Scientist: The target is a flavin reductase family protein from an unclassified Streptomyces.

Target sequence: MTSLSSGTTAAASQEELDSESGRRALRRVAAGVTVLTVNNDGLRHGTTVSAVVALSRTPLVVGVCLRASSTFTAMVRKAGVFSVNVLNDQQGHLARQFAAPGRSHGDAQFEGVEWTADALTGAPLIGGSLAHLACALSDCRQIGDHDLLTADVLDGEPGSGSPLLTFAGRLHPEGVPDLGASTRAGQSARTTN

Starting nanobody, numbered sequentially: QVQLVESGGGSVQAGGSLRLSCAASGRTDDTFAMAWFRQAPGKERENVAVIYWGSGYAYYAESVKGRFTISRDNAKNTVYLQMNSLKPEDTAVYYCAANEAPRGRPYDPENYDYWGQGTQVTVSS

Structure prediction before any mutation:
């Protein structure tokens, strides 16, 4: 009796293909890049996440997603507060540094990084960031292989510059031109000049 | 179970100082936040100060900023409230509270699971 199991093999291959197609499509959602930082009684840690999502404007609430069992999540569950460092388009090296799997622990993570302590959270504020947020953790929920953290925004400070973006699995340091920039760029940013 | 016992209450003249203590017996590493609340006669219970146990970050009600300081001693499982430049408006029963998970806003009394019995603070003119 010849086996008719090709349909079973095709179904498994189709399910695997559908998941891969979804992941490729999801990478087309452009996002900013941040480094989350925490200080747990003098022990400091940082981790790169692709986006911080505004969940509520009144009260001001944000969400972040981290891999389950992330060191950051464990530390912020004890610390209660953390800082968000929104990276500018010149800070791609920091995005890679705080995403590296074998990075140093504690304060050694911040060697060669210009930072000051957040007056509200005690966590490192990375110098030159596009923005900073001070956050207080309000909830932590596991969703699949990630944790969704929700937090109240205690304070925020916008900086200057253009955003570092992630798109199609890559970092984009060029920023996004404003539609009005071609008019102003025609007047001032004639770089061929 | 966490049990909270306040001490250090009493009477003082305006401009004086008091230090409240809250001993947290049975406290575990799961402690998320501890807080001081107060309730004056005929008024609702209000937050005075909050401390996140792990970071030591502190939040203060506007009416006490610059005058009161919350702190904790991890080795003694104790939270303190140093109250300086006391005013008659600070007269109240002061309560210590704790929780073991993030529950929303830390200044909301509904987000705390454990409460002490309170200690009276009286500030005379």
């Amino acid at each position: 009796m010849t086996s008719l199991s090709s349909g079973t093999t095709a179904a498994a291959s189709q399910e695997e293909l559908d998941s891969e197609s979804g992941r490729r499509a999801l990478r087309r959602v452009a996002a900013g890049v941040t480094v989350l930082t925490v200080n747990n009684d003098g022990l400091r840690h940082g981790t790169t996440v692709s986006a911080v999502v505004a969940l509520s404007r009144t009260p001001l609430v944000v969400g972040v997603c981290l891999r389950a069992s992330s060191t950051f999540t464990a530390m912020v569950r004890k610390a209660g507060v953390f800082s968000v460092n929104v990276l500018n388009d010149q800070q791609g090296h920091l995005a890679r540094q705080f995403a590296a799997p074998g990075r140093s622990h504690g304060d050694a993570q911040f060697e060669g990084v210009e930072w000051t302590a957040d007056a509200l959270t005690g966590a490192p504020l990375i110098g030159g960031s596009l923005a900073h947020l001070a956050c207080a953790l309000s909830d932590c929920r596991q969703i699949g292989d990630h944790d969704l953290l929700t937090a109240d925004v205690l304070d925020g400070e916008p900086g200057s510059g253009s955003p570092l973006l992630t798109f199609a699995g890559r970092l984009h340091p060029e920023g996004v031109p404003d539609l009005g920039a071609s008019t102003r760029a025609g007047q001032s940013a004639r770089t061929t000049n | 179970q966490v049990q909270l016992v306040e001490s250090g209450g009493g009477s003082v003249q305006a401009g004086g100082s008091l230090r409240l203590s809250c001993a947290a017996s049975g406290r575990t590493d799961d402690t998320f936040a501890m807080a001081w609340f107060r309730q004056a006669p005929g008024k609702e219970r209000e937050n005075v100060a909050v401390i996140y146990w792990g970071s030591g970050y502190a939040y203060y009600a506007e009416s006490v900023k610059g005058r009161f300081t919350i702190s904790r001693d991890n080795a003694k499982n104790t939270v303190y409230l140093q109250m300086n430049s006391l005013k008659p408006e600070d007269t109240a029963v002061y309560y210590c509270a704790a929780n073991e998970a993030p529950r929303g806003r830390p200044y909301d009394p509904e987000n705390y699971d454990y409460w002490g019995q309170g200690t009276q603070v009286t500030v005379s003119s």

Colleague: Every structure and outcome here is a computed prediction, with no binding measurements behind it.

Scientist: What does the first step, S55->E with Y57->F in the nanobody's CDR2, do?

Colleague: It is predicted to diminish binding. S55 hydrogen-bonds to the backbone of target A79, while Y57 lies against target V81, L120 and L154. The variant cannot be placed reliably, so its contacts are unknown, but glutamate may be too long for serine's bond. The starting design remains the incumbent.

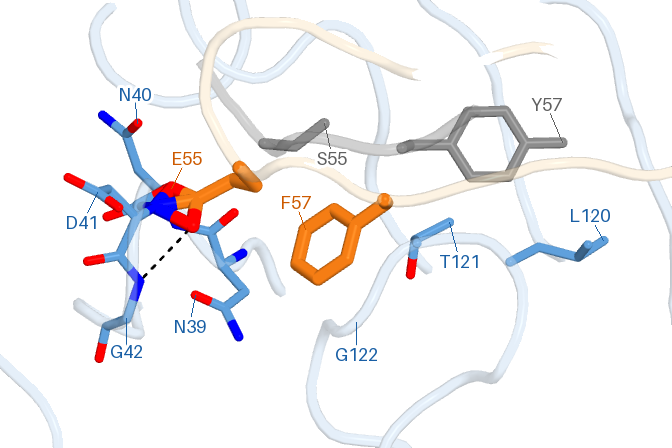
S55->E and Y57->F near target N39 to G42 and L120 to G122, with old side chains gray, new ones orange and target residues blue. Each close-up shows one of several predicted models, with close polar atoms joined by dashes; a bond that most other predictions lack is treated as absent in the text.

Scientist: And Y52->F with S55->N, also in CDR2?

Colleague: That is expected to be a weaker binder. Y52 covers target G80 and V81, and phenylalanine keeps the ring, whereas asparagine changes the reach of the group bonding to target A79. With no dependable pose, neither can be singled out.

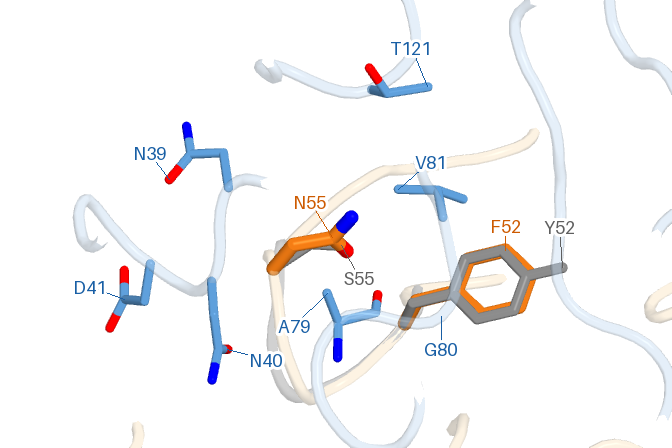
Y52->F and S55->N overlaid on the earlier pose, near target A79, G80 and V81.

Scientist: What about G54->P in CDR2 and R105->L in CDR3?

Colleague: Together they are predicted to diminish binding. G54 makes a backbone hydrogen bond with target K78, and R105 touches target P59. The new arrangement is uncertain, though proline could distort CDR2 and leucine gives up arginine's reach and charge.

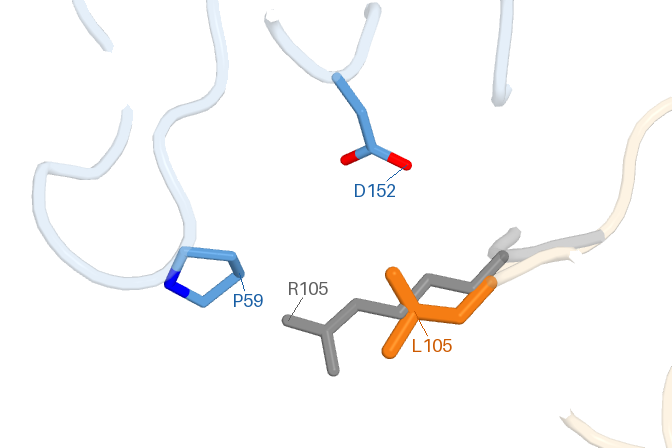
R105->L overlaid on the earlier pose, near target P59 and D152.

Scientist: Next, Y52->S with Y57->W?

Colleague: The result is expected to be a weaker binder, and its position on the target is unclear. Both tyrosines rest on target V81. Serine probably leaves that hydrophobic spot partly uncovered, and a bigger ring at 57 need not compensate.

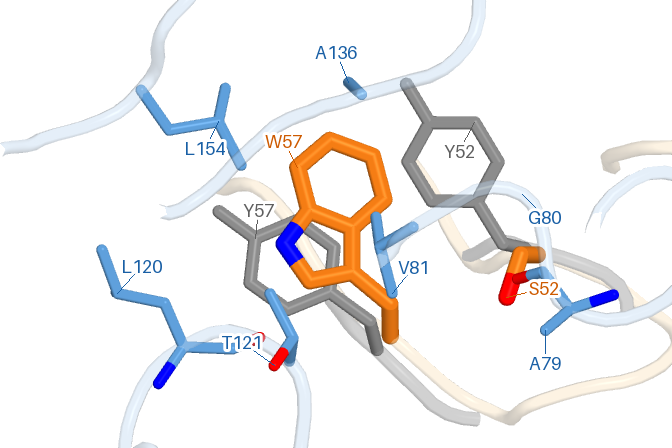
Y52->S and Y57->W overlaid on the earlier pose, near target G80, V81, L120 and L154.

Scientist: How does Y52->F fare alongside Y107->S in CDR3?

Colleague: This pair is predicted to boost binding, and becomes the incumbent. F52 keeps target G80 and V81 and adds A136, so a ring without a hydroxyl may suit this nonpolar patch. Nanobody P102 loses its contact with target S138. Neither residue at 107 touches the target steadily, but an indirect contribution remains possible.

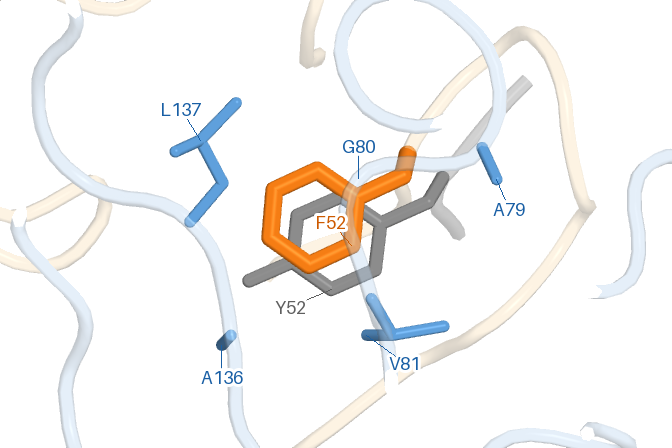
Y52->F beside target G80, V81 and A136.

Scientist: From that incumbent, what happens with S55->L, Y57->W and R103->P?

Colleague: They are predicted to diminish binding sharply, leaving no trustworthy pose. Leucine cannot make serine's hydrogen bond to target A79, and tryptophan adds bulk by target V81, L120 and L154. R103 in CDR3 bonds backbone to backbone with target S138, which proline could disturb. Any of these might be responsible.

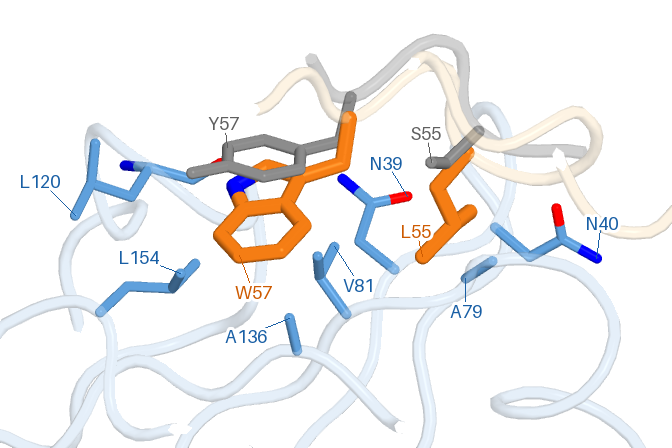
S55->L and Y57->W overlaid on the earlier pose, near target A79, V81, L120 and L154.

Scientist: And G104->N with P106->L in CDR3?

Colleague: This variant is expected to be a weaker binder. Both original residues meet S138 on a target strand, G104 through a backbone hydrogen bond and P106 by close contact. Replacing them may reshape the loop, although the model offers no firm arrangement to confirm it.

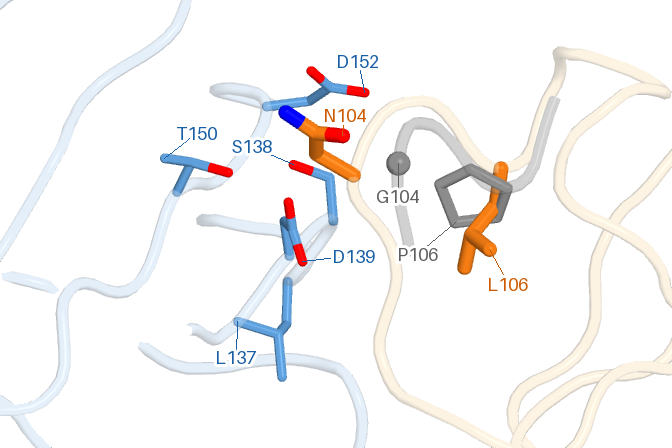
G104->N and P106->L overlaid on the earlier pose, near target L137, S138 and D139.

Scientist: Suppose P102->L, G104->N and P106->H come together?

Colleague: That is expected to be a much weaker binder, with its placement unresolved. P102 sits against target R77 and L137, while G104 and P106 meet target S138. Removing both prolines plausibly loosens a loop whose shape matches this strand.

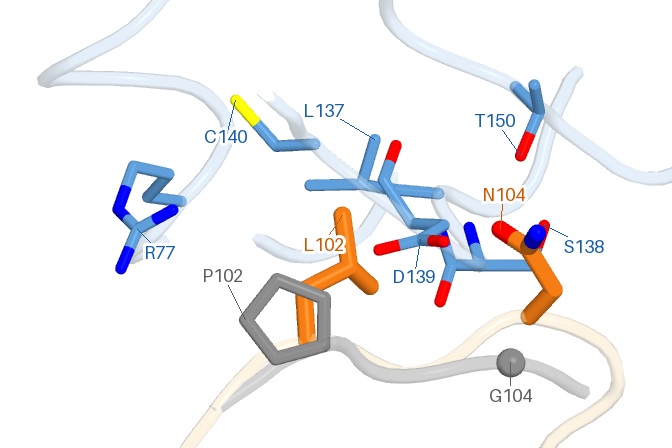
P102->L and G104->N overlaid on the earlier pose, near target R77, L137 and S138.

Scientist: What of F32->Y in CDR1, with G104->A?

Colleague: These substitutions are predicted to diminish binding greatly. F32 nestles against target R77, G80 and L137, where an added hydroxyl might not fit. Alanine could alter the backbone bond from 104 to target S138. No reliable pose emerges to distinguish these explanations.

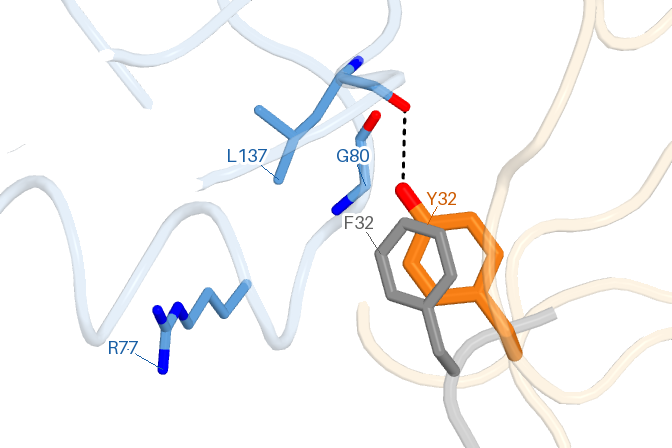
F32->Y beside target R77, G80 and L137.

Scientist: Then F32->Q, G54->Q and R105->M?

Colleague: A large drop in binding is predicted, with no convincing fit. Glutamine replaces the ring against target G80 and L137 with a polar chain. In this incumbent G54 only grazes target K78, but R105 touches target P59 and forms a salt bridge with target D152, which neutral methionine cannot do.

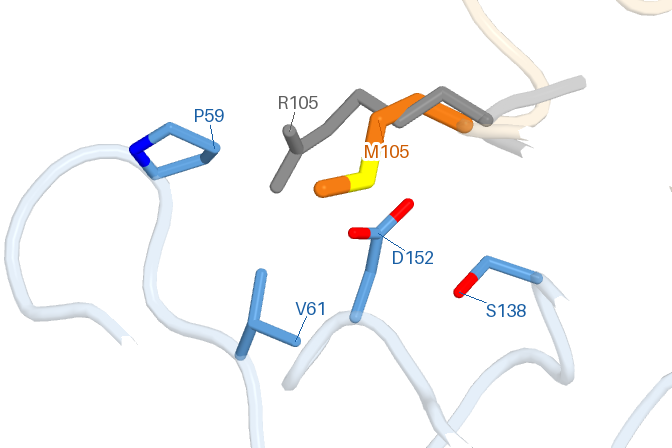
R105->M near target P59, S138 and D152.

Scientist: How about P102->S with G104->L?

Colleague: It is expected to be a far weaker binder. Serine offers less nonpolar surface to target R77 and L137, and leucine puts a flexible, branched chain where glycine bonds to target S138. Both explanations are inferences, since the variant's pose is uncertain.

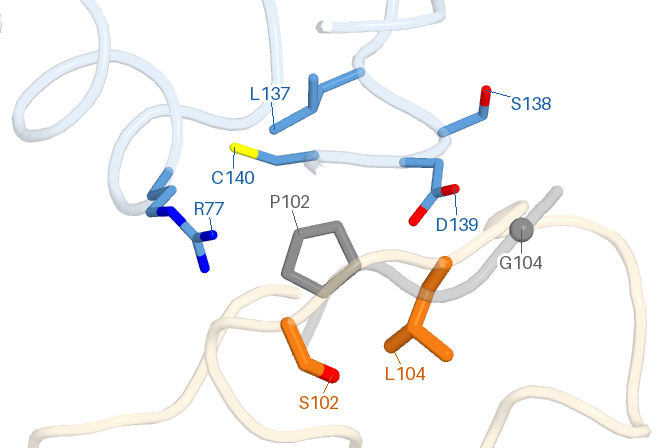
P102->S and G104->L near target R77, L137 and S138.

Scientist: What do F52->W and Y57->F do?

Colleague: They are predicted to boost binding, giving a new incumbent. W52 covers the same target G80, V81 and A136 with a broader ring. F57 keeps target L120 but trades V81 and L154 for T121 and G122. Nanobody Y59 now reaches target L154, and nanobody P102 regains target S138. The aromatics seem to share out the surface better, though neither substitution earns the credit alone. Y57->F fared differently alongside S55->E, so context appears to matter.

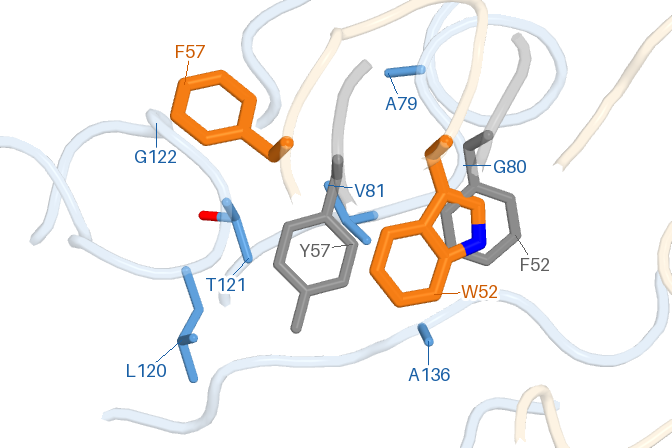
F52->W and Y57->F beside target G80, V81, A136 and L120 to G122.

Scientist: On that background, F32->N with R105->L?

Colleague: The pair is predicted to diminish binding severely, and no pose is credible. Asparagine removes the ring lying on target G80 and L137. R105 lies against target P59 and D152, and leucine cannot keep its salt bridge to the aspartate.

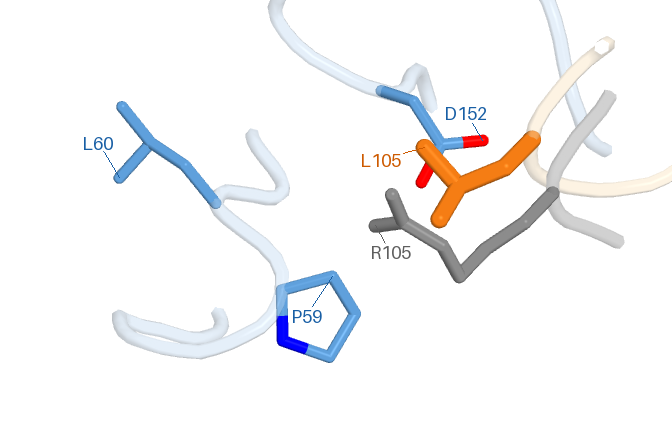
R105->L near target P59, L60 and D152.

Scientist: And W52->F with R105->L?

Colleague: This too is expected to be a much weaker binder, without a settled pose. Phenylalanine at 52 covered target G80, V81 and A136 in an earlier incumbent, so suspicion falls more on losing R105's pairing with target D152. Still, the smaller ring might matter now that F57 is present.

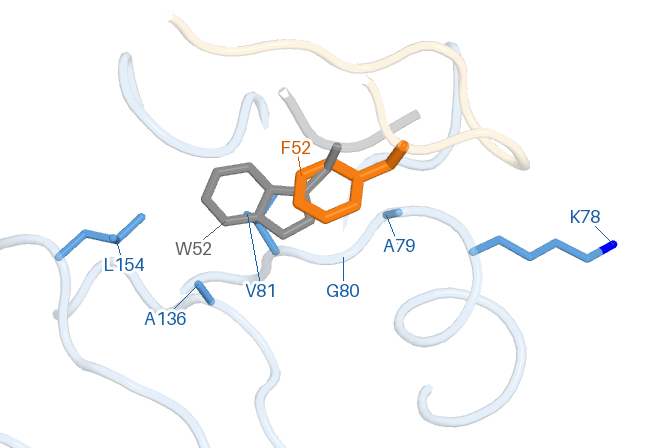
W52->F beside target G80, V81 and A136.

Scientist: What about T31->I in CDR1, W53->L in CDR2 and G104->P?

Colleague: The trio is predicted to boost binding and takes over as incumbent. Positions 31 and 53 make no lasting target contact before or after. At 104, glycine's backbone hydrogen bond gives way to proline resting against target S138. Since alanine, asparagine and leucine there all appeared in losing variants, proline's rigidity may help more than added bulk, though the other substitutions could contribute.

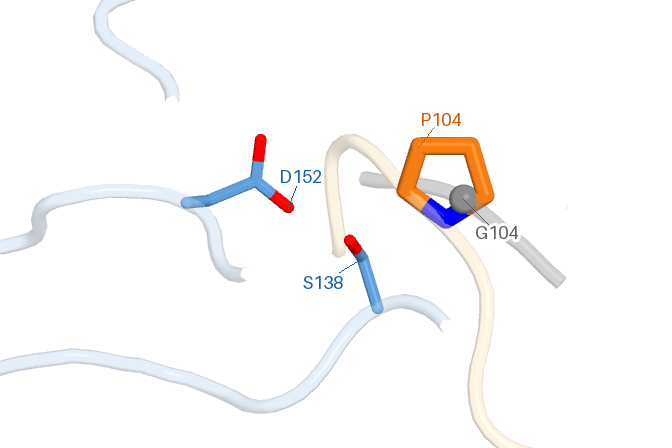
G104->P beside target S138 and D152.

Scientist: And D29->F in CDR1, with P104->G?

Colleague: That is expected to be a weaker binder. Position 29 has no steady target contact either way. Glycine merely brushes target S138 and D152, where proline sat against S138, and nanobody R105's added contact with D152 apparently does not compensate. This supports proline at 104, although D29->F clouds the comparison.

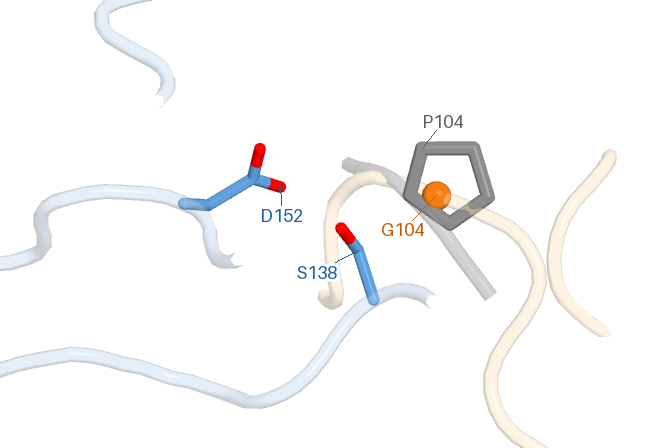
P104->G beside target S138 and D152.

Scientist: Which design comes out best overall?

Colleague: The one carrying T31->I, Y52->W, W53->L, Y57->F, G104->P and Y107->S. It is expected to be a much stronger binder than the starting design, and its interface is modelled with confidence.

Its sequence: QVQLVESGGGSVQAGGSLRLSCAASGRTDDIFAMAWFRQAPGKERENVAVIWLGSGFAYYAESVKGRFTISRDNAKNTVYLQMNSLKPEDTAVYYCAANEAPRPRPSDPENYDYWGQGTQVTVSS

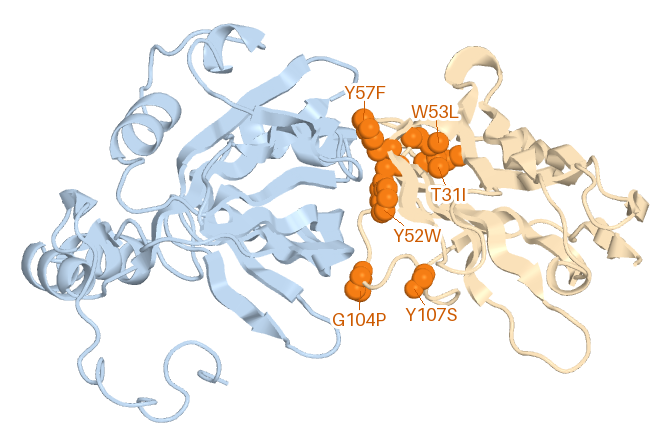
The whole final complex, with the target pale blue, the nanobody pale orange and side chains that differ from the start as orange spheres.

Scientist: So what does this target want from a binder?

Colleague: The predictions favor aromatic cover for its largely nonpolar patch: nanobody W52 on target G80, V81 and A136, F32 on G80, F57 on L120 to G122, and Y59 on L154. Alongside, the small hydroxyl side chain of nanobody S55 bonds to the backbone of target A79, and framework R72 forms a salt bridge with target D41.

They also favor a proline-rich CDR3 along the target strand, with P102 against target L137 and S138, P104 against S138, and R103 bonding backbone to backbone with S138. Arginine is preferred at nanobody 105, which pairs with target D152 by a salt bridge in earlier incumbents and a backbone hydrogen bond in the best design.

The predictions argue against polar replacements for nanobody F32, serine at 52, larger residues at 55, tryptophan at 57, neutral residues at 105, and removing the CDR3 prolines. Because every step combines substitutions, these are patterns across variants, and no single position's effect is isolated.